# Changing a nanobody against a Streptomyces VOC family protein

The nanobody covered a mixed surface on its target, a VOC family protein from Streptomyces: strands joined by an acidic turn, a proline-rich loop, and a helix bearing both charged and hydrophobic side chains.

Target sequence: MSILKTYARLYADSVEQALPLLQQLTGSAEPDLRFTDGEVELVGIGDFLLFAGPPEERAKHMHASATVVVADLDDLTETLIAGGAVITEAATPAPTGRYLYARHVGGPEVEYVEWTPDLVQRIISQ

Starting nanobody: QVQLVESGGGLVQAGGSLRLSCAASGSISGIDNAGWYRQAPGKQRELVAAILIDGLTLYADSVKGRFTLSRDNAKNTVYLQMNSLKPEDTAVYYCNVNAGRNYWGQGTQVTVSS

Here is the predicted structure of the unmutated complex.
């Protein structure tokens, strides 16, 4: 249905190492989203989603090629399945809303995220 | 090892209030992000409210304006103030805390009678 934002996924040892160049490239003084999953910190800045943490922990996130924020995850799921994609991780709650993973025809895996309304307003509608 | 102790659930009439607490104990350097999730019988677990590492607080649309998430960093405790409760808020409520690892509470039952 409606794609609100697509993130390029980046992986680093720490936010401190990676963030300064991303701030320069995007022209953004501050990230618009930060949260943690285990030992991994996730940082949204511009169209980048940075996964920072120990190599073994961040590797758990490296199977997906992109993170795509959508308006309606149920509607997206119908479209994905009709198009031949396979849901590899069913919709799961997270601090920002909920997510799923799907493998597209040909093999690429994508994370699809539906944000809470407040987060949509904060990041998309601004 | 970190343990989460949830309290404050129970039976309440519609329109009433409850305050849930989730205290993190053990060796903990501080809470990065935390939240409350709920699961009604026959339904999937859903996000109720979360507070992110930078302090941003997010709510499910169904509870916004009625529930307030807060935390006391000195006590490593997270609270959910639940006002104007409705029967559809009936569920087991689970605390989640990320502090180097993801930790989950055992769940506390909230039952809202009409």
């Amino acid at each position: 249905m409606s794609i609100l934002k697509t993130y390029a996924r980046l992986y680093a040892d720490s936010v401190e190492q990676a963030l300064p160049l991303l701030q320069q490239l995007t022209g953004s003084a501050e990230p618009d989203l930060r949260f943690t999953d285990g030992e991994v910190e996730l940082v949204g800045i511009g169209d980048f989603l940075l996964f920072a943490g120990p190599p073994e922990e961040r590797a758990k996130h490296m199977h997906a090629s992109a993170t795509v924020v959508v308006a309606d995850l149920d509607d997206l799921t119908e479209t994905l399945i009709a198009g031949g994609a396979v849901i590899t991780e069913a919709a799961t709650p997270a601090p920002t809303g909920r997510y799923l993973y799907a493998r597209h025809v040909g093999g690429p895996e994508v994370e699809y995220v539906e944000w809470t309304p407040d987060l949509v307003q904060r990041i998309i509608s601004q | 090892q970190v343990q989460l102790v949830e309290s404050g659930g129970g039976l309440v009439q519609a329109g009433g209030s409850l305050r849930l607490s989730c205290a993190a104990s053990g060796s903990i350097s501080g809470i990065d992000n935390a939240g409350w999730y709920r699961q009604a019988p026959g339904k999937q677990r859903e996000l109720v409210a979360a507070i992110l590492i930078d302090g941003l607080t997010l709510y499910a649309d169904s509870v916004k304006g009625r529930f307030t998430l807060s935390r006391d960093n000195a006590k490593n405790t997270v609270y959910l103030q639940m006002n104007s409760l409705k029967p559809e808020d009936t569920a087991v409520y689970y605390c989640n805390v990320n502090a180097g690892r993801n930790y989950w509470g055992q769940g506390t039952q909230v039952t809202v009678s009409s």

All structures and binding outcomes here were predicted, with no experiments behind them. Numbering is sequential along each chain, not an antibody scheme, and residues belong to the nanobody unless labelled as the target's.

Initially, Asn33 in CDR1 and Asn98 in CDR3 hydrogen-bonded to target Thr36. Framework residues Tyr37, Arg45 and Leu47 covered the proline-rich loop, while Lys64 formed a salt bridge with target Asp118. Each design was made from, and compared with, the best so far, called the reference.

## Design 1: p.Gly55Asp, p.Thr57Pro

With aspartate and proline in CDR2, computed binding fell sharply. Neither original residue had steadily touched the target, and no reliable pose emerged, so contacts did not explain the loss. Removing glycine or adding proline may have strained the loop.

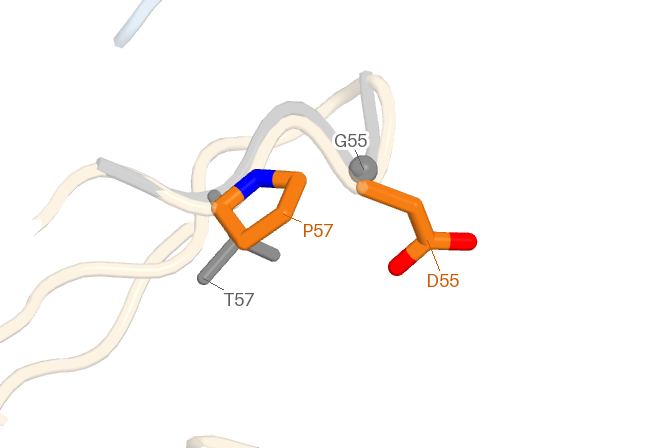
Changes p.Thr57Pro and p.Gly55Asp, with old side chains gray, new ones orange, and target residues, blue elsewhere, too distant to draw. Dashes in these pictures mark polar contacts in a single prediction; the description keeps to bonds found in a majority of the models.

## Design 2: p.Leu58His, p.Gly100Ser

Predicted affinity was lower for this pair. In CDR2, His58 kept leucine's contact with target Leu119 but exchanged target Thr96 for Thr116. In CDR3, Ser100 lost glycine's backbone hydrogen bond to target Glu39, a plausible cost.

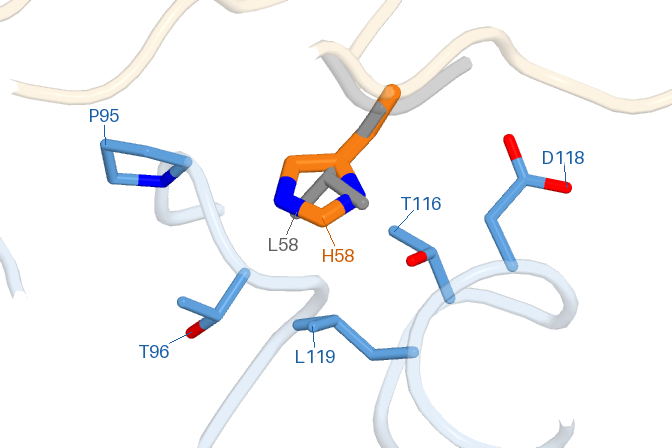
Change p.Leu58His beside target Thr96, Thr116 and Leu119.

## Design 3: p.Leu58Phe, p.Tyr59Ser

These CDR2 changes sent computed binding far down, leaving the pose uncertain. Leu58 had rested against target Thr96 and Leu119, while Tyr59 grazed the helix. Phenylalanine may have been too bulky, or serine too small to support the loop.

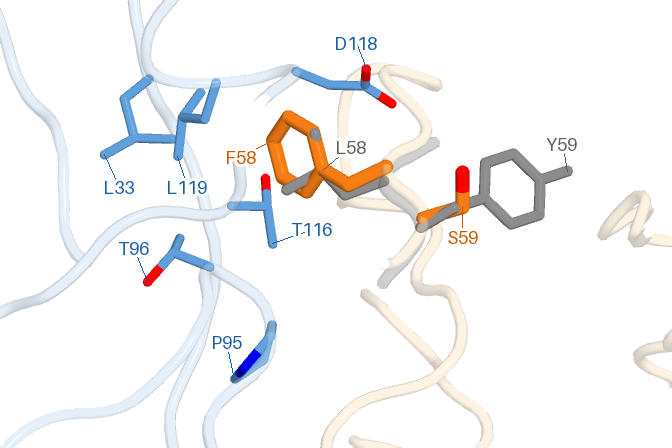
Changes p.Leu58Phe and p.Tyr59Ser near target Thr96, Asp118 and Leu119.

## Design 4: p.Leu52Gln, p.Leu56Gln, p.Asn102Val

Two glutamines and a valine gave much lower predicted affinity and no dependable pose. The CDR2 leucines had lain against target Phe35 and Arg122, where polar replacements may have packed poorly. In CDR3, valine's side chain could not reproduce Asn102's hydrogen bond to target Asp37.

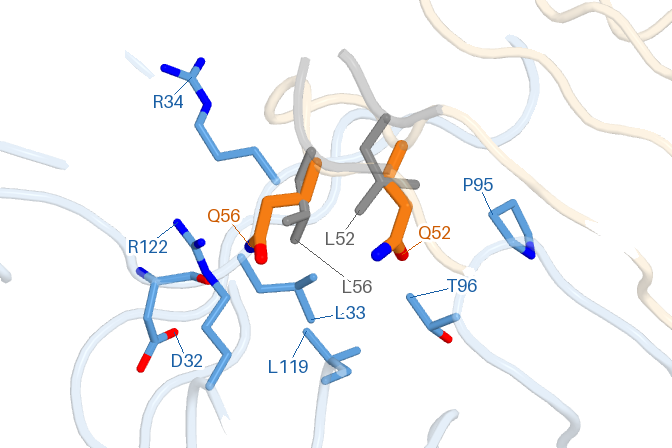
Changes p.Leu52Gln and p.Leu56Gln, overlaid on the reference pose, near target Arg34, Pro95 and Arg122.

## Design 5: p.Ile53Phe, p.Asn98Tyr

Computed binding dropped steeply with these aromatics, and the nanobody could not be placed reliably. Ile53 in CDR2 had touched target Arg34, and Asn98 had hydrogen-bonded to target Thr36 and Gly38. A ring perhaps crowded that turn.

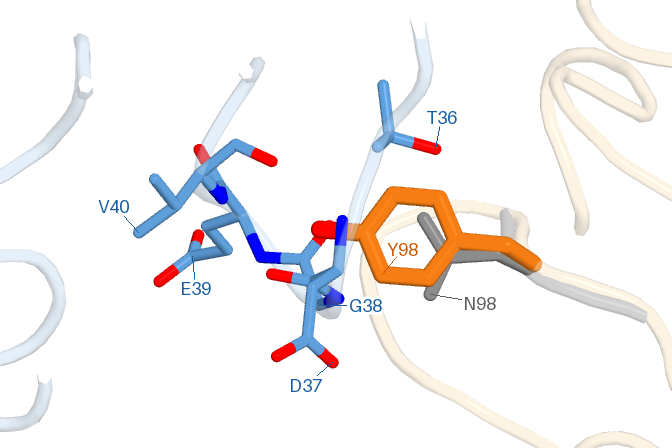
Change p.Asn98Tyr, overlaid on the reference pose, beside target Thr36 through Val40.

## Design 6: p.Asp54Leu, p.Asn98Asp

This combination had far lower predicted affinity and an unresolved pose. Asp54 in CDR2 had only brushed target Arg34, whereas Asn98 had bonded to the acidic turn. Either charge alteration could have mattered; the contacts did not settle it.

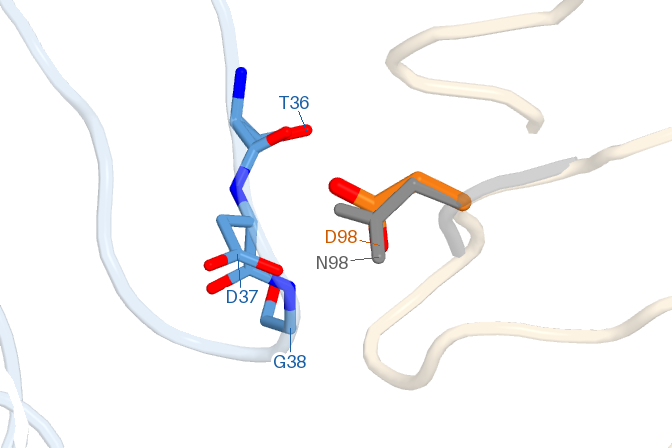
Change p.Asn98Asp, overlaid on the reference pose, near target Thr36, Asp37 and Gly38.

## Design 7: p.Gly100Arg, p.Asn102Leu

Computed binding went down heavily after these CDR3 changes. Arg100 formed no salt bridge with the acidic turn and lost the backbone bond to target Glu39. Leu102 gave up the bond to target Asp37, and Leu58 left target Thr96. Opposite charge was apparently not enough.

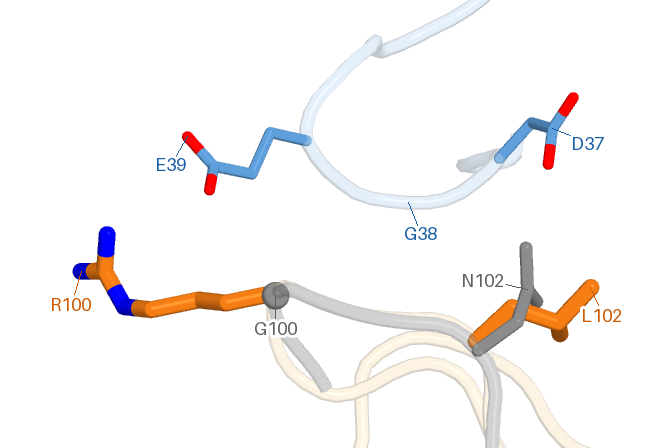
Changes p.Asn102Leu and p.Gly100Arg beside target Asp37, Gly38 and Glu39.

## Design 8: p.Leu56Phe, p.Asn98Asp

Computed binding went up, and both changes entered the reference. Leu56 had reached only target Arg122; the broader phenylalanine also covered target Asp118 and Leu119. Asp98 kept hydrogen bonds to target Thr36 and Gly38 and added the target Asp37 backbone, consistent with a carboxylate accepting bonds from backbone amides.

Elsewhere, Asp54 gained a salt bridge with target Arg122, while Leu58 lost its original packing and Asn102 its hydrogen bond. Neither change could be credited alone.

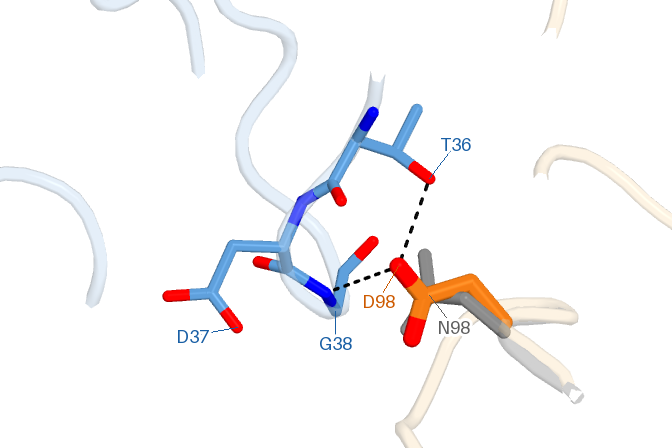
Change p.Asn98Asp beside target Thr36, Asp37 and Gly38.

## Design 9: p.Asn33Asp, p.Asp98Glu, p.Gly100Gln

Predicted affinity was much lower for this trio. Positions 33 and 100 kept their contacts, but the longer Glu98 lost hydrogen bonds to target Thr36 and Asp37. Its charge lay near that aspartate's, so repulsion may have contributed.

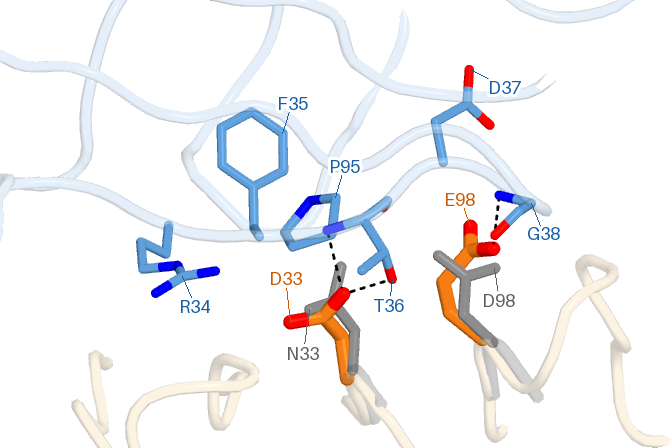
Changes p.Asp98Glu and p.Asn33Asp near target Phe35, Thr36 and Asp37.

## Design 10: p.Asp32Ser, p.Asp54Gln, p.Gly100Leu

Changing all three CDRs drove computed binding far down, without a trustworthy pose. Asp32 had touched target Thr36, and Gly100 had bonded to target Glu39. Neutral Gln54 could not retain the salt bridge to target Arg122, one possible cause.

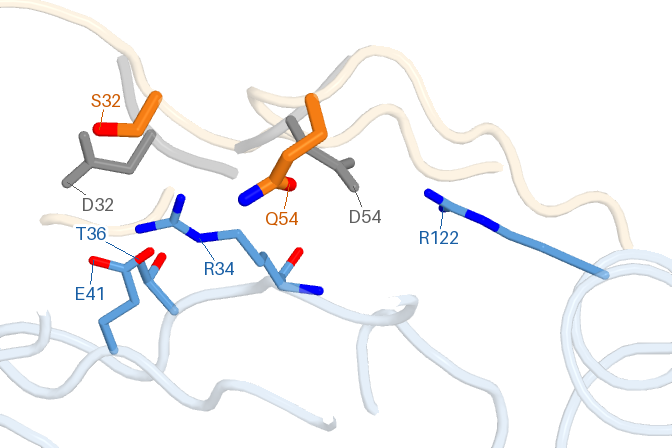
Changes p.Asp54Gln and p.Asp32Ser, overlaid on the reference pose, near target Arg34, Thr36 and Arg122.

## Design 11: p.Phe56Glu, p.Gly100His

Glutamate and histidine left predicted affinity far lower and the placement doubtful. The first removed the ring covering the target helix. The second added bulk where glycine had bonded to the target Glu39 backbone, possibly preventing a close approach.

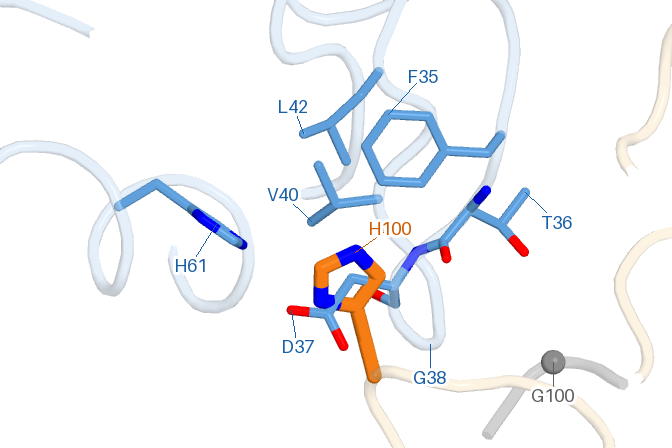
Change p.Gly100His, overlaid on the reference pose, near target Asp37, Gly38 and His61.

## Design 12: p.Asn33Gln, p.Tyr59Val

Computed binding fell a long way with this pair. Yet Gln33 retained the bonds to target Thr36 and added contact with target Pro95, and Val59 kept a backbone bond to target Asp118. Neighbouring Asp32 and Leu58 lost packing, suggesting an indirect cost.

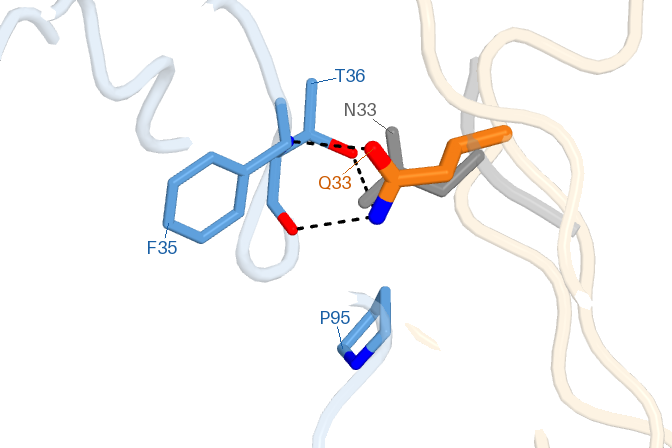
Change p.Asn33Gln beside target Phe35, Thr36 and Pro95.

## Design 13: p.Gly30Ser, p.Leu58Asn

Predicted affinity was higher, making this the reference. Asn58 touched target Thr116 and Asp118, as leucine by then did, but its amide added hydrogen bonds to target Thr116 and the target Pro95 backbone. Those plausibly helped, although Ser30 in CDR1, with no steady contact, could have influenced loop shape.

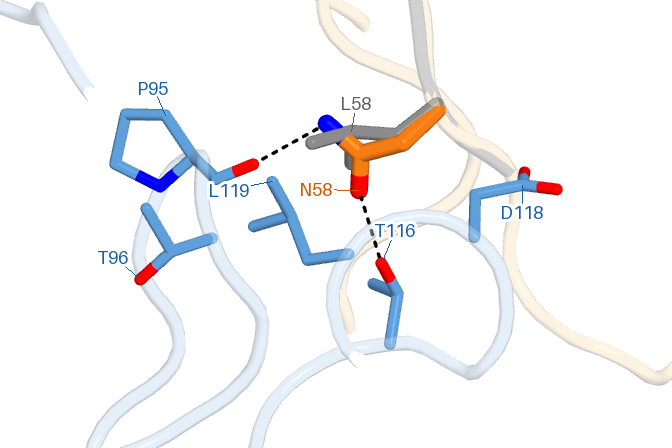
Change p.Leu58Asn near target Pro95, Thr116 and Asp118.

## Design 14: p.Asn33Asp, p.Asp54Asn, p.Asn102Pro

Together these brought computed binding sharply down. Asp33 preserved its contacts and position 102 still only skimmed target Gly38. Uncharged Asn54, however, lost the salt bridge to target Arg122, and Tyr59 lost its bond to target Asp118, possibly loosening the hold on the helix.

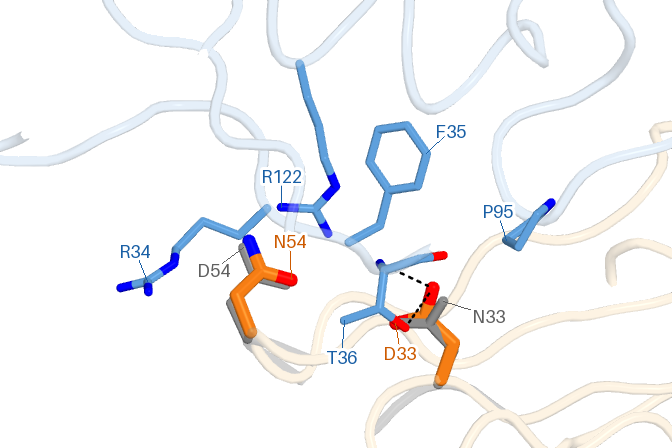
Changes p.Asn33Asp and p.Asp54Asn near target Arg34, Thr36 and Arg122.

## Design 15: p.Leu52Ile, p.Asn58Phe

Much lower predicted affinity followed these CDR2 changes, with no convincing pose. Phenylalanine lacked the amide that had bonded to target Pro95 and Thr116. Isoleucine, branching nearer the backbone, may have disturbed leucine's fit against target Phe35 and Pro95.

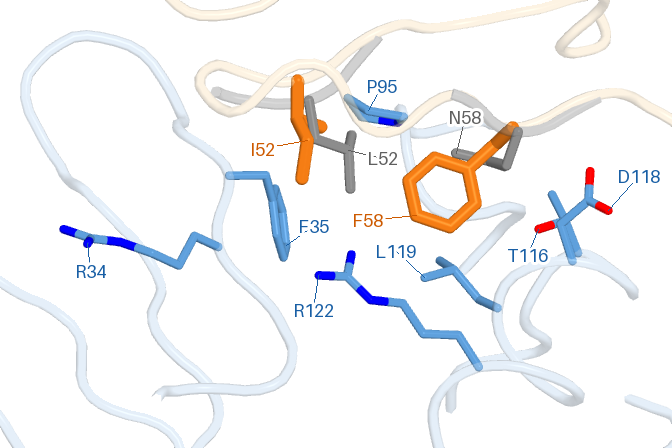
Changes p.Asn58Phe and p.Leu52Ile, overlaid on the reference pose, near target Phe35, Pro95 and Thr116.

## Design 16: p.Phe56Leu, p.Asp98Asn

Computed binding was essentially unchanged by these reversions, so the reference stayed. Leu56 again touched only target Arg122. Asn98 lost the bond to the target Asp37 backbone but also removed a like-charge pairing with that residue, which may have offset the lost contacts.

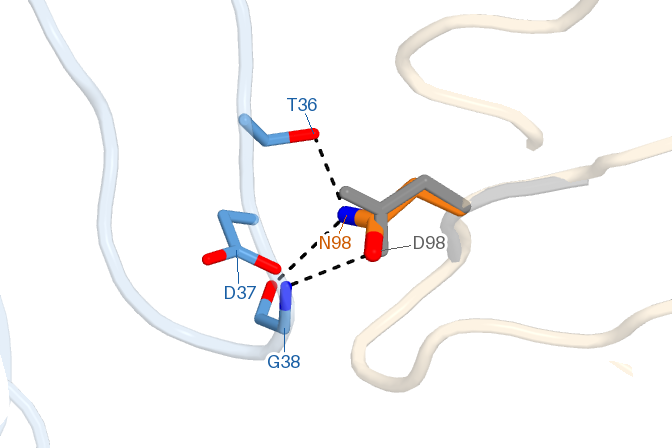
Change p.Asp98Asn beside target Thr36, Asp37 and Gly38.

## Design 17: p.Phe56Asn, p.Asp98Tyr

With asparagine and tyrosine, predicted affinity was far lower and no clear pose emerged. Asn56 offered less surface to the target helix than phenylalanine. Tyr98 replaced a compact partner of target Thr36, and may again have been too large.

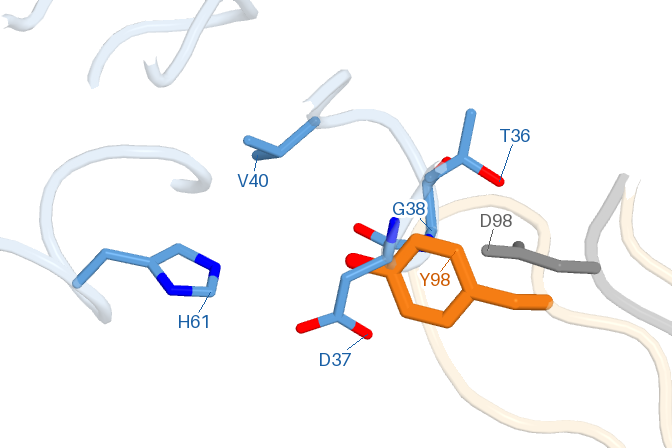
Change p.Asp98Tyr, overlaid on the reference pose, near target Thr36, Gly38 and His61.

## Design 18: p.Asp32Arg, p.Asn58Gly, p.Asp98Asn

Computed binding rose, and all three changes were carried forward. Arg32 kept contact with target Thr36, and its long, positive side chain formed a salt bridge with target Glu41. Asn98 removed the charge beside target Asp37, while Gly58 surrendered asparagine's hydrogen bonds.

Ile53 and Asn102 gained bonds to the target backbone at Arg34 and Gly38, respectively, although some packing was lost elsewhere. Better charge matching may have outweighed the losses, but no change was isolated.

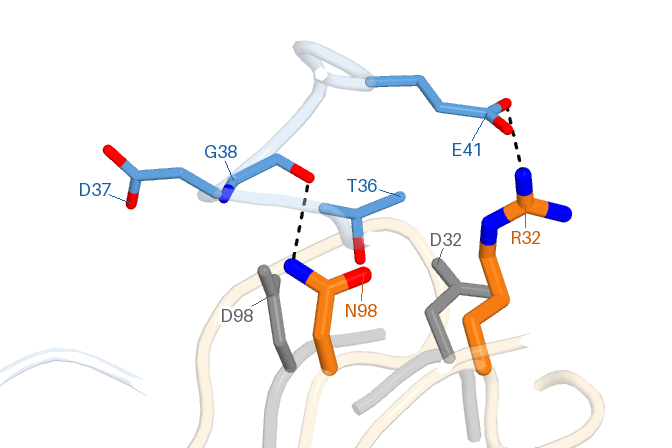
Changes p.Asp98Asn and p.Asp32Arg near target Thr36, Asp37 and Glu41.

## Design 19: p.Asp54Tyr, p.Gly100His, p.Asn102His

Three ring-bearing replacements made predicted affinity much lower and the pose unreliable. Tyr54 could not supply the charge that had paired with target Arg122. The histidines may have crowded the turn, where Asn102 had bonded to target Asp37 and Gly38.

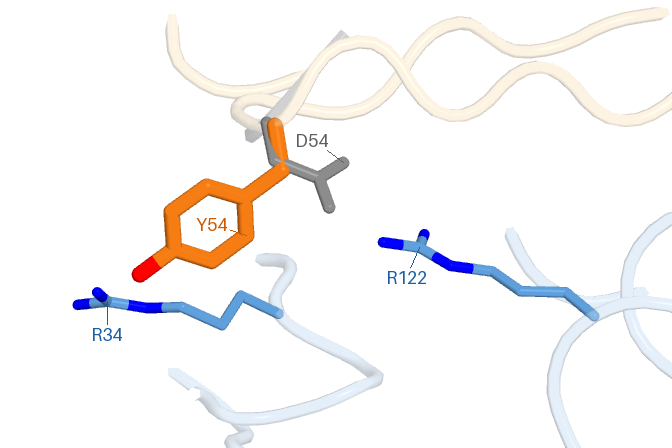
Change p.Asp54Tyr, overlaid on the reference pose, near target Arg34 and Arg122.

## What the predictions favored

Design 18 was the best overall, with a confidently modelled interface and far higher predicted affinity than the start. It carried p.Gly30Ser, p.Asp32Arg, p.Leu56Phe and p.Leu58Gly.

Final nanobody: QVQLVESGGGLVQAGGSLRLSCAASGSISSIRNAGWYRQAPGKQRELVAAILIDGFTGYADSVKGRFTLSRDNAKNTVYLQMNSLKPEDTAVYYCNVNAGRNYWGQGTQVTVSS

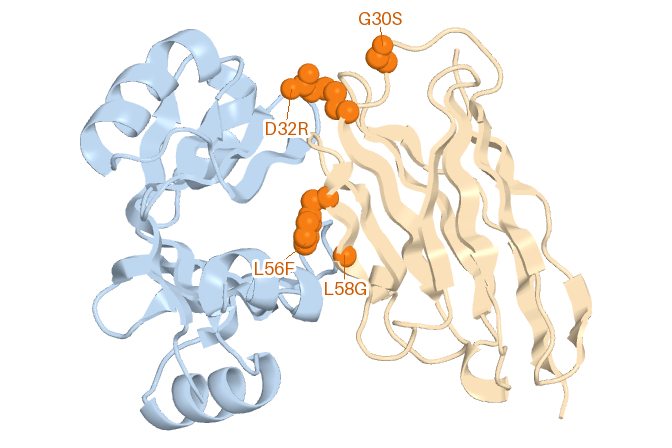
The final complex, with the target pale blue, the nanobody pale orange and side chains differing from the start as orange spheres.

Along the target's strands and acidic turn, the predictions favored compact hydrogen-bonding residues: Asn33, Asn102, and asparagine or aspartate at 98, with Arg32 reaching target Glu41. At the helix, they favored negative Asp54 opposite target Arg122 and a hydrophobic phenylalanine or leucine at 56. Position 58 accommodated asparagine or glycine. Tyr37, Arg45, Leu47 and Ala50 covered the proline-rich loop and Lys64 paired with target Asp118, though none was varied.

Because changes always came in groups, the warnings remained tentative. The predictions favored avoiding rings at 58 or 98, longer or acidic residues at 33, polar residues at 56, loss of the charge at 54, and any replacement of Gly100.